# Fitting a nanobody to a helix-turn-helix regulator

The surface this nanobody covers is mostly helical, with exposed hydrophobic side chains, a few charged ones and an adjoining loop. It belongs to the target, a helix-turn-helix transcriptional regulator.

Target sequence: MIAVNKLKGKIAEQGMNMTTFAKSIDLDYSSLYRRLEGQVSFTVSDVKKITKVLHLENEDIVNIFFAKEIA

Starting nanobody: QVQLQESGGGLVQAGGSLRLSCVASGRNVEDLVMVWFRQAPGKERKFVAAIALDVTHYAESVKGRFTISRDNAKNTVHLQMNSLKPEDTAVYYCHSREYFLREDYWGKGTQVTVSS

Numbering is sequential along each chain and follows no antibody scheme. The binder's CDR2 loop lies against target V47, I61, V62 and F66, while CDR3 reaches target S41, F42, F65 and E69. All complexes here are models, and their binding outcomes are predicted, not measured.

Each candidate is made from, and compared with, the best design so far. Its mutations carry forward only where stated.

## 1. T56->S and F100->Y

Binder T56 grazes target F66, while binder F100 nestles among target L7, F42, I64 and F65. Predicted affinity after T56->S and F100->Y is greatly reduced. No reliable pose emerges. A hydroxyl may be unwelcome in that hydrophobic cluster, but the two mutations cannot be judged separately.

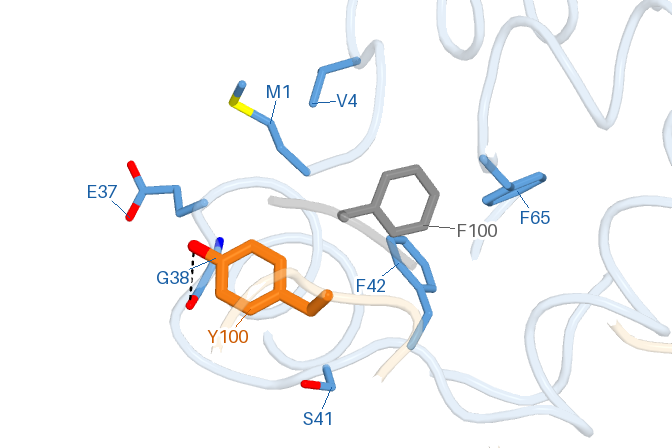
F100->Y near target V4, F42 and F65, with the old side chain gray, the new one orange and target residues blue. Here and below, any dashes link polar atoms that lie close in one sampled model; the text goes by what most predictions agree on, which may be fewer bonds.

## 2. H95->K and R97->I

Binder H95 just reaches target E69, whereas binder R97 forms a salt bridge with it and hydrogen-bonds to the backbone of target F65. This variant's modelled binding is far weaker than that of the best design so far. Its placement is uncertain. Losing the arginine's polar contacts could contribute, as could introducing the lysine.

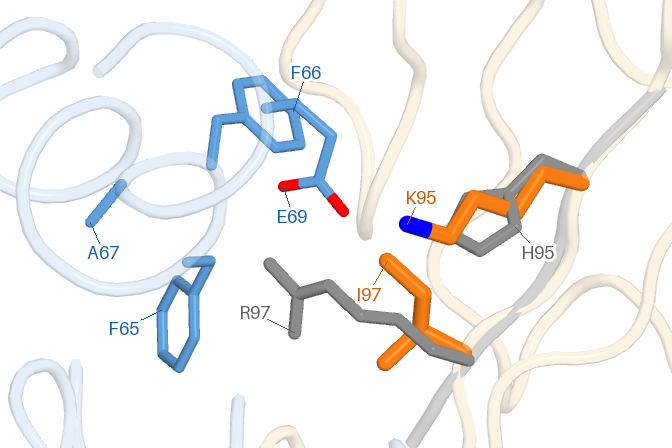
H95->K and R97->I, laid onto the earlier pose, near target F65, F66 and E69.

## 3. R97->S and Y99->F

Binder R97 engages target F65 and E69, and binder Y99 rests against target V47 and F65. With R97->S and Y99->F, the affinity prediction goes up, and both mutations carry forward.

Binder S97 hydrogen-bonds to target E69. Binder F99 contacts target F42, V44, V47 and F65, and forms a backbone-to-backbone hydrogen bond with target F42. A ring without a hydroxyl plausibly settles better into this nonpolar patch, although the smaller serine may also help.

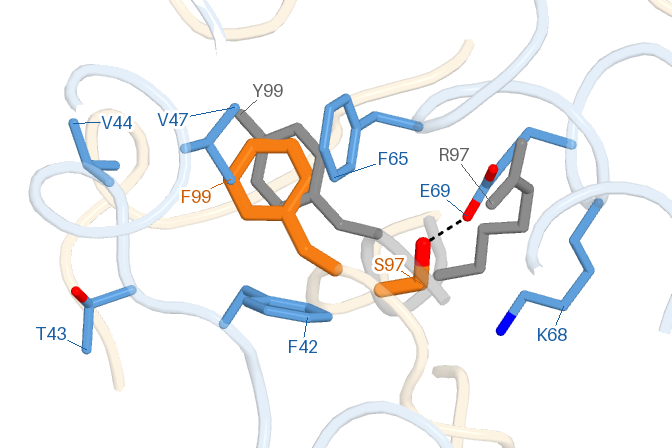
R97->S and Y99->F beside target F42, V44, V47, F65 and E69.

## 4. S97->R and L101->M

Binder S97 hydrogen-bonds to target E69. Binder L101 lies along target G38, V40 and S41, with a backbone hydrogen bond to target K68. Computed affinity after S97->R and L101->M is reduced. Arginine regains its salt bridge and hydrogen bond, while methionine contacts only target S41. Either mutation may be responsible, but a restored salt bridge evidently does not guarantee improvement.

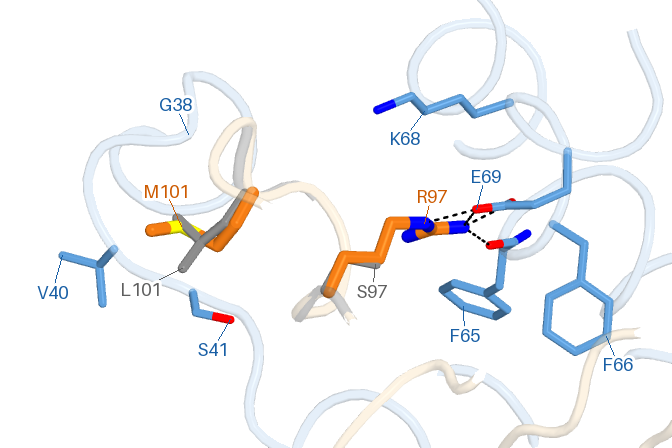
S97->R and L101->M beside target S41, F65, K68 and E69.

## 5. F100->H

Binder F100 now sits among target A3, V4, L7, L36, F42, I64 and F65. For the F100->H variant, predicted binding is weaker. Histidine turns toward target M1, I2 and G38, hydrogen-bonding to the backbones of target I2 and L36. These bonds apparently fail to repay the lost hydrophobic burial.

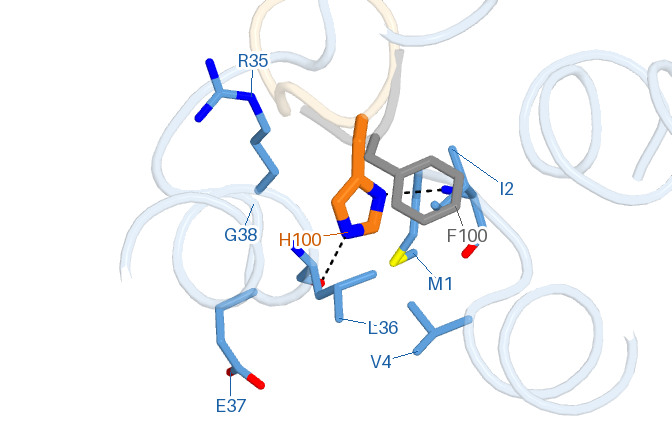
F100->H beside target M1, I2, L36 and G38.

## 6. L53->W

Binder L53, in CDR2, leans on target V44, V47 and K48. With L53->W, expected affinity is sharply down. The model cannot place the variant confidently, so crowding by the bulky indole ring is only a plausible explanation.

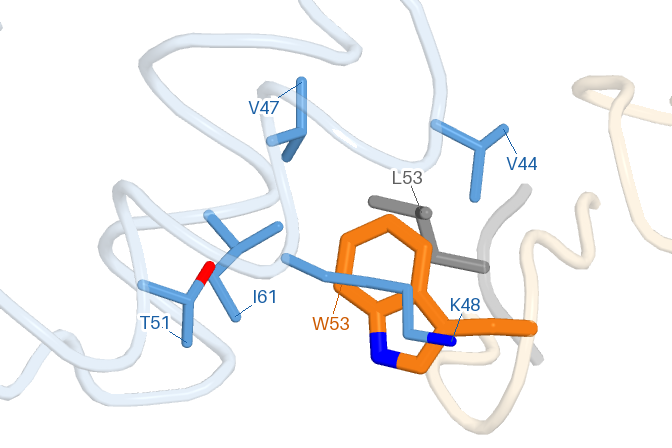
L53->W near target V44, V47 and K48.

## 7. L101->G

Binder L101 covers the target loop at G38, V40 and S41, and its backbone bonds to target K68. Predicted affinity after L101->G is improved, and the mutation is kept. Glycine only brushes target S41 and K68, so the contacts do not explain the gain. Its backbone freedom may let CDR3 sit with less strain.

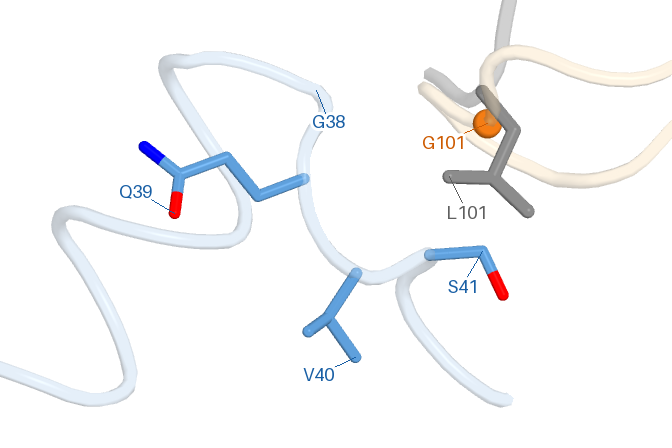
L101->G beside target G38, Q39, V40 and S41.

## 8. L53->I and G101->T

Binder L53 contacts target V44, V47 and K48, while binder G101 scarcely meets the target. This variant is predicted to bind far more weakly than the best design so far. No dependable pose results. Both new side chains branch at the beta carbon, which could restrict either loop.

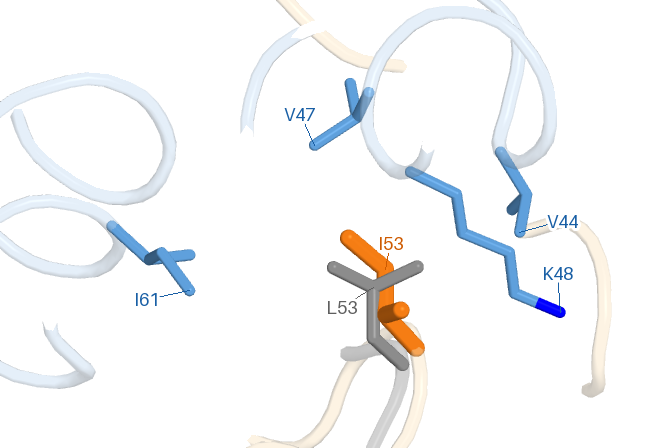
L53->I near target V44, V47, K48 and I61.

## 9. L53->I and E98->S

Binder L53 again starts against target V44, V47 and K48, and binder E98 hydrogen-bonds to target S41. With L53->I and E98->S, computed affinity falls steeply. Serine keeps the hydrogen bond, but isoleucine loses target V44, and binder F100 loses target L7. The recurrence of L53->I casts suspicion on its shape, though it is never tested alone.

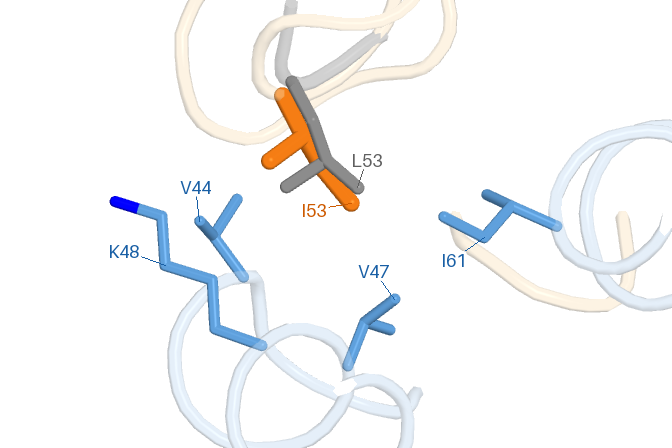
L53->I with target V44, V47 and K48.

## 10. F99->D

Binder F99 occupies the patch formed by target F42, V44, V47 and F65. Expected affinity after F99->D is greatly reduced. The pose is unresolved, but aspartate probably gives up the ring's packing and brings a charge to a surface that cannot compensate for stripping away its water.

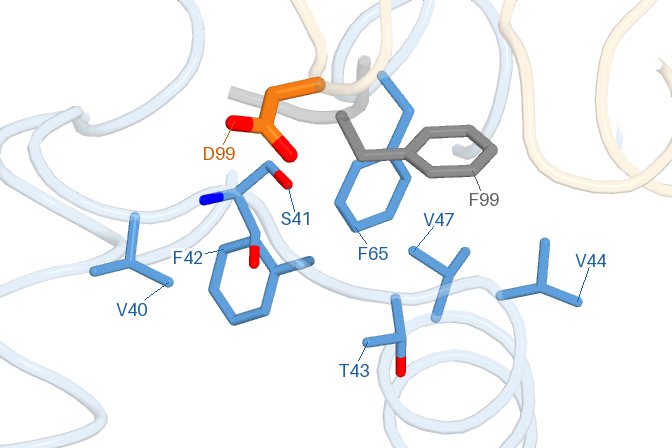
F99->D, laid onto the earlier pose, near target F42, V44, V47 and F65.

## 11. A50->I and E98->L

Binder A50, in CDR2, touches target F66, and binder E98 bonds to target S41. The doubly mutated variant's modelled binding is weaker. The pose shifts: isoleucine reaches target V62, F66 and I70, while leucine leaves target S41, and binder V55 and H57 lose target F66. Added bulk may displace CDR2, or the missing polar contact may matter.

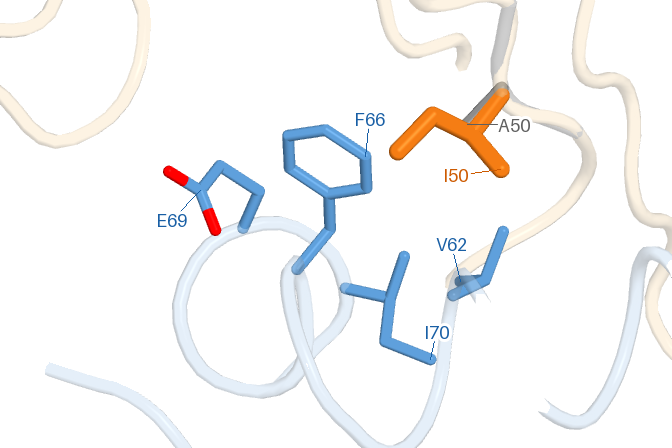
A50->I beside target V62, F66 and I70, with the old binder laid onto the new pose.

## 12. H57->F

Binder H57, in CDR2, spans target V62, F66 and I70. With H57->F, the affinity prediction drops sharply. Phenylalanine retains only target V62, and binder V55 loses target I61 and F66. The larger ring seems to disturb its neighbor's fit, so greater hydrophobicity need not suit a hydrophobic surface.

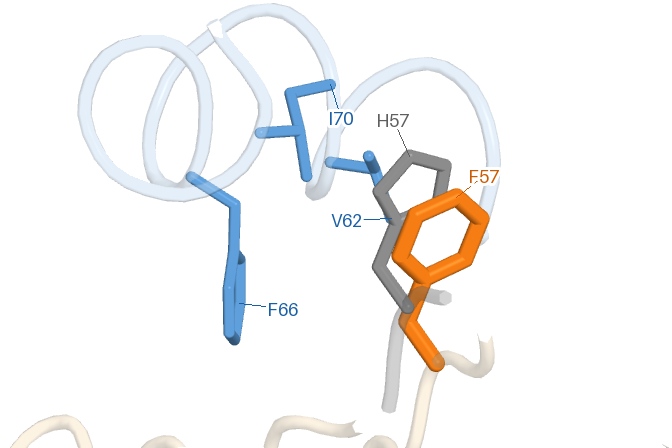
H57->F beside target V62, F66 and I70.

## 13. F99->Y

Binder F99 pairs its backbone with target F42 and buries its ring against target V44, V47 and F65. Predicted affinity after F99->Y is greatly reduced. The pose shifts, tyrosine moves to target S41 and T43, and binder F100 takes over the backbone bond. This reversal isolates the hydroxyl, suggesting that the patch rejects it and that Y99->F contributes to the gain in candidate 3.

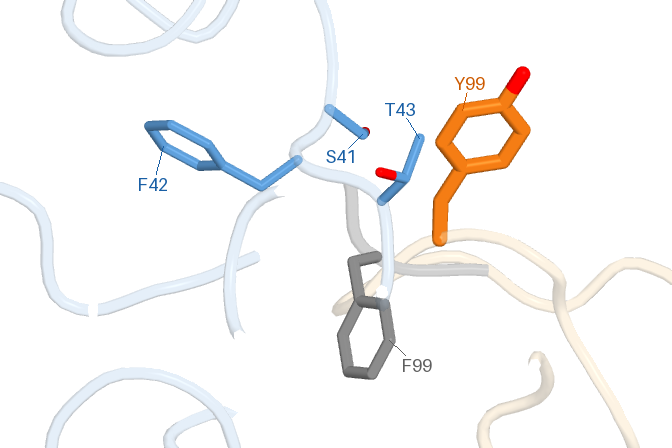
F99->Y beside target S41, F42 and T43, with the old binder laid onto the new pose.

## 14. L53->E and F99->Y

Binder L53 and F99 both contact target V44 and V47. This variant's computed binding is far weaker than that of the best design so far. It has no trustworthy pose. Tyrosine alone is already costly, so any further penalty from placing glutamate near the valines remains unknown.

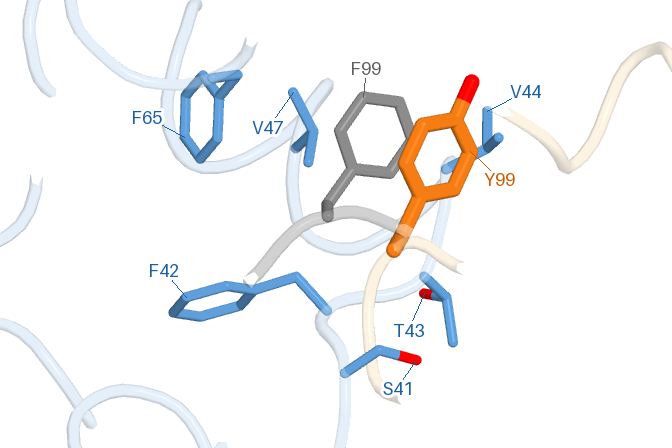
F99->Y, laid onto the earlier pose, near target F42, V44, V47 and F65.

## 15. V55->T

Binder V55, in CDR2, rests on target N58, I61 and F66. With V55->T, expected affinity is far lower. Threonine keeps target I61 and F66 but loses N58, and binder F100 loses target L7. Because threonine and valine are similar in shape, a poorly accommodated hydroxyl is the likely cost.

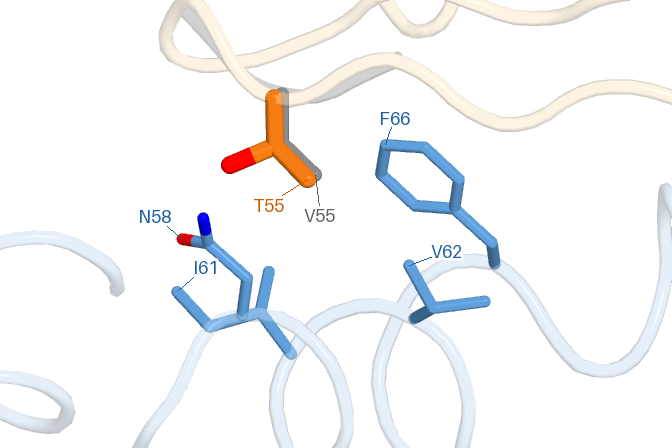
V55->T beside target N58, I61 and F66.

## 16. I51->Y and V55->I

Binder I51 skims target F66, while binder V55 contacts target N58, I61 and F66. Predicted affinity after I51->Y and V55->I is essentially unchanged, and neither is kept. Tyrosine makes no persistent contact, and isoleucine preserves valine's partners. Binder position 55 appears to tolerate a slightly larger nonpolar group, unless the two effects cancel.

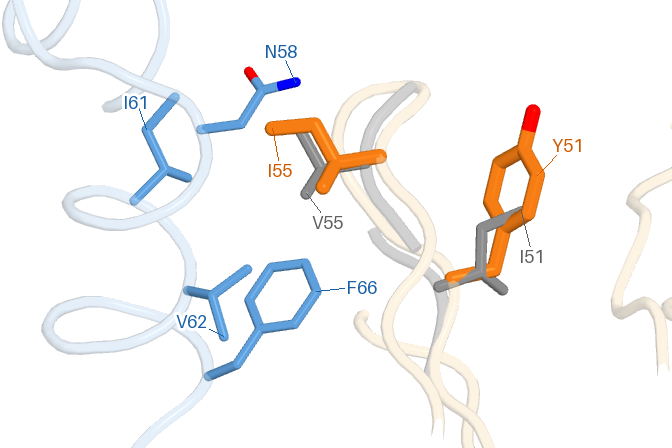
I51->Y and V55->I with target N58, I61, V62 and F66.

## 17. V33->L and D104->E

Binder V33, in CDR1, touches target E69, while binder D104, in CDR3, has no lasting target contact. This variant's modelled binding is stronger, and both mutations carry forward.

Leucine reaches target F66 as well as E69, and binder F99 adds target T43 and F66. Binder E98 loses its hydrogen bond, and binder F100 loses target L7. Since binder E104 also lacks a steady contact, leucine's longer reach is an attractive explanation, but the pairing leaves it unproven.

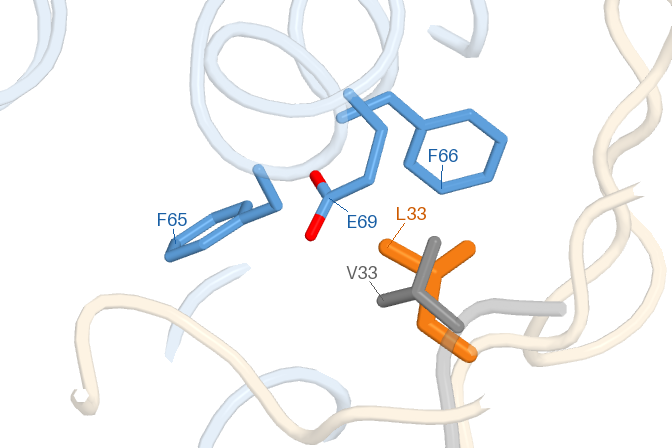
V33->L beside target F65, F66 and E69.

## 18. F99->S

Binder F99 now contacts target F42, T43, V44, V47, F65 and F66. With F99->S, computed affinity is sharply down. Serine engages only target S41, and binder S97 loses its bond to target E69. A new salt bridge from binder E104 to target K68 apparently cannot make up for the vacated hydrophobic patch.

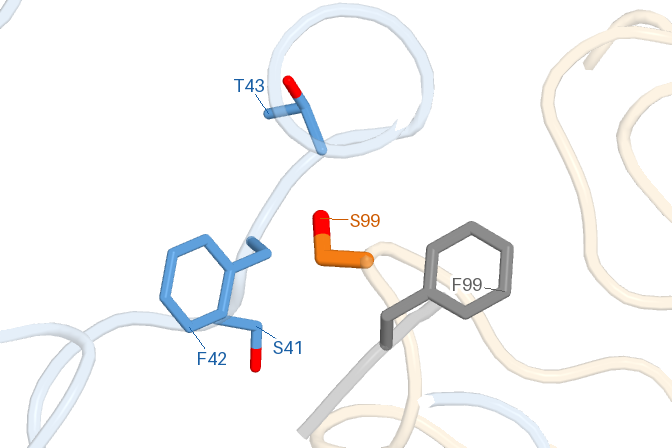
F99->S beside target S41, F42 and T43, with the old binder laid onto the new pose.

## 19. L33->P

Binder L33 lies across target F66 and E69. Predicted affinity after L33->P is greatly reduced. Proline hardly reaches target F66, and binder V55, H57 and F99 all lose that residue. Its short reach and constrained backbone probably unsettle the surrounding packing.

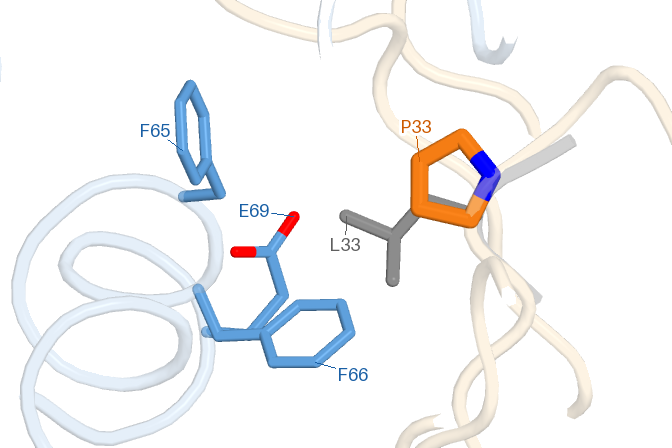
L33->P beside target F65, F66 and E69.

## What the target wants from a binder

The best design overall is candidate 17, which carries V33->L, R97->S, Y99->F, L101->G and D104->E. It is predicted to bind far better than the starting nanobody, and its interface is modelled with confidence.

Final nanobody: QVQLQESGGGLVQAGGSLRLSCVASGRNVEDLLMVWFRQAPGKERKFVAAIALDVTHYAESVKGRFTISRDNAKNTVHLQMNSLKPEDTAVYYCHSSEFFGREEYWGKGTQVTVSS

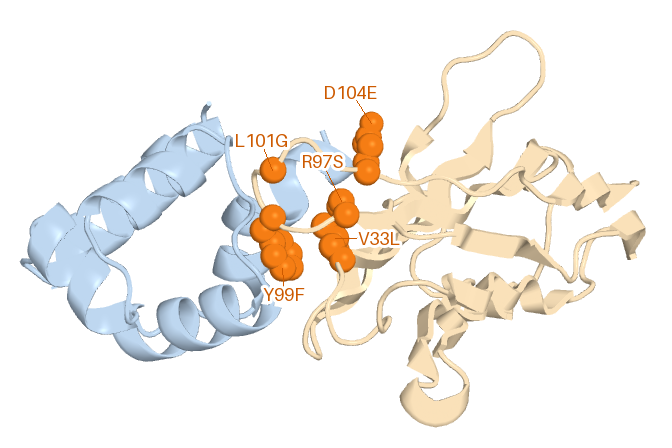
The final complex, with the target pale blue, the binder pale orange and side chains that differ from the start as orange spheres.

The predictions favor phenylalanine at binder positions 99 and 100. The first covers target V44, V47, F65 and F66 while pairing with the backbone of target F42, and the second meets target A3, V4, F42, I64 and F65. Beside them, the preferred CDR3 has a small hydrogen-bonding serine at 97, facing target E69, glutamate at 98 against target S41, and glycine at 101.

Around this core, the models favor closely fitted side chains: binder L53 against target V44 and K48, valine or perhaps isoleucine at binder 55, and binder L33, A50 and H57 around target F66.

They disfavor polar replacements at binder 55, 99 and 100, tryptophan at 53, phenylalanine at 57 and proline at 33, with isoleucine at 53 also suspect. On this surface, added hydrogen bonds and salt bridges are not predicted to rescue a design that gives up well-fitted hydrophobic packing.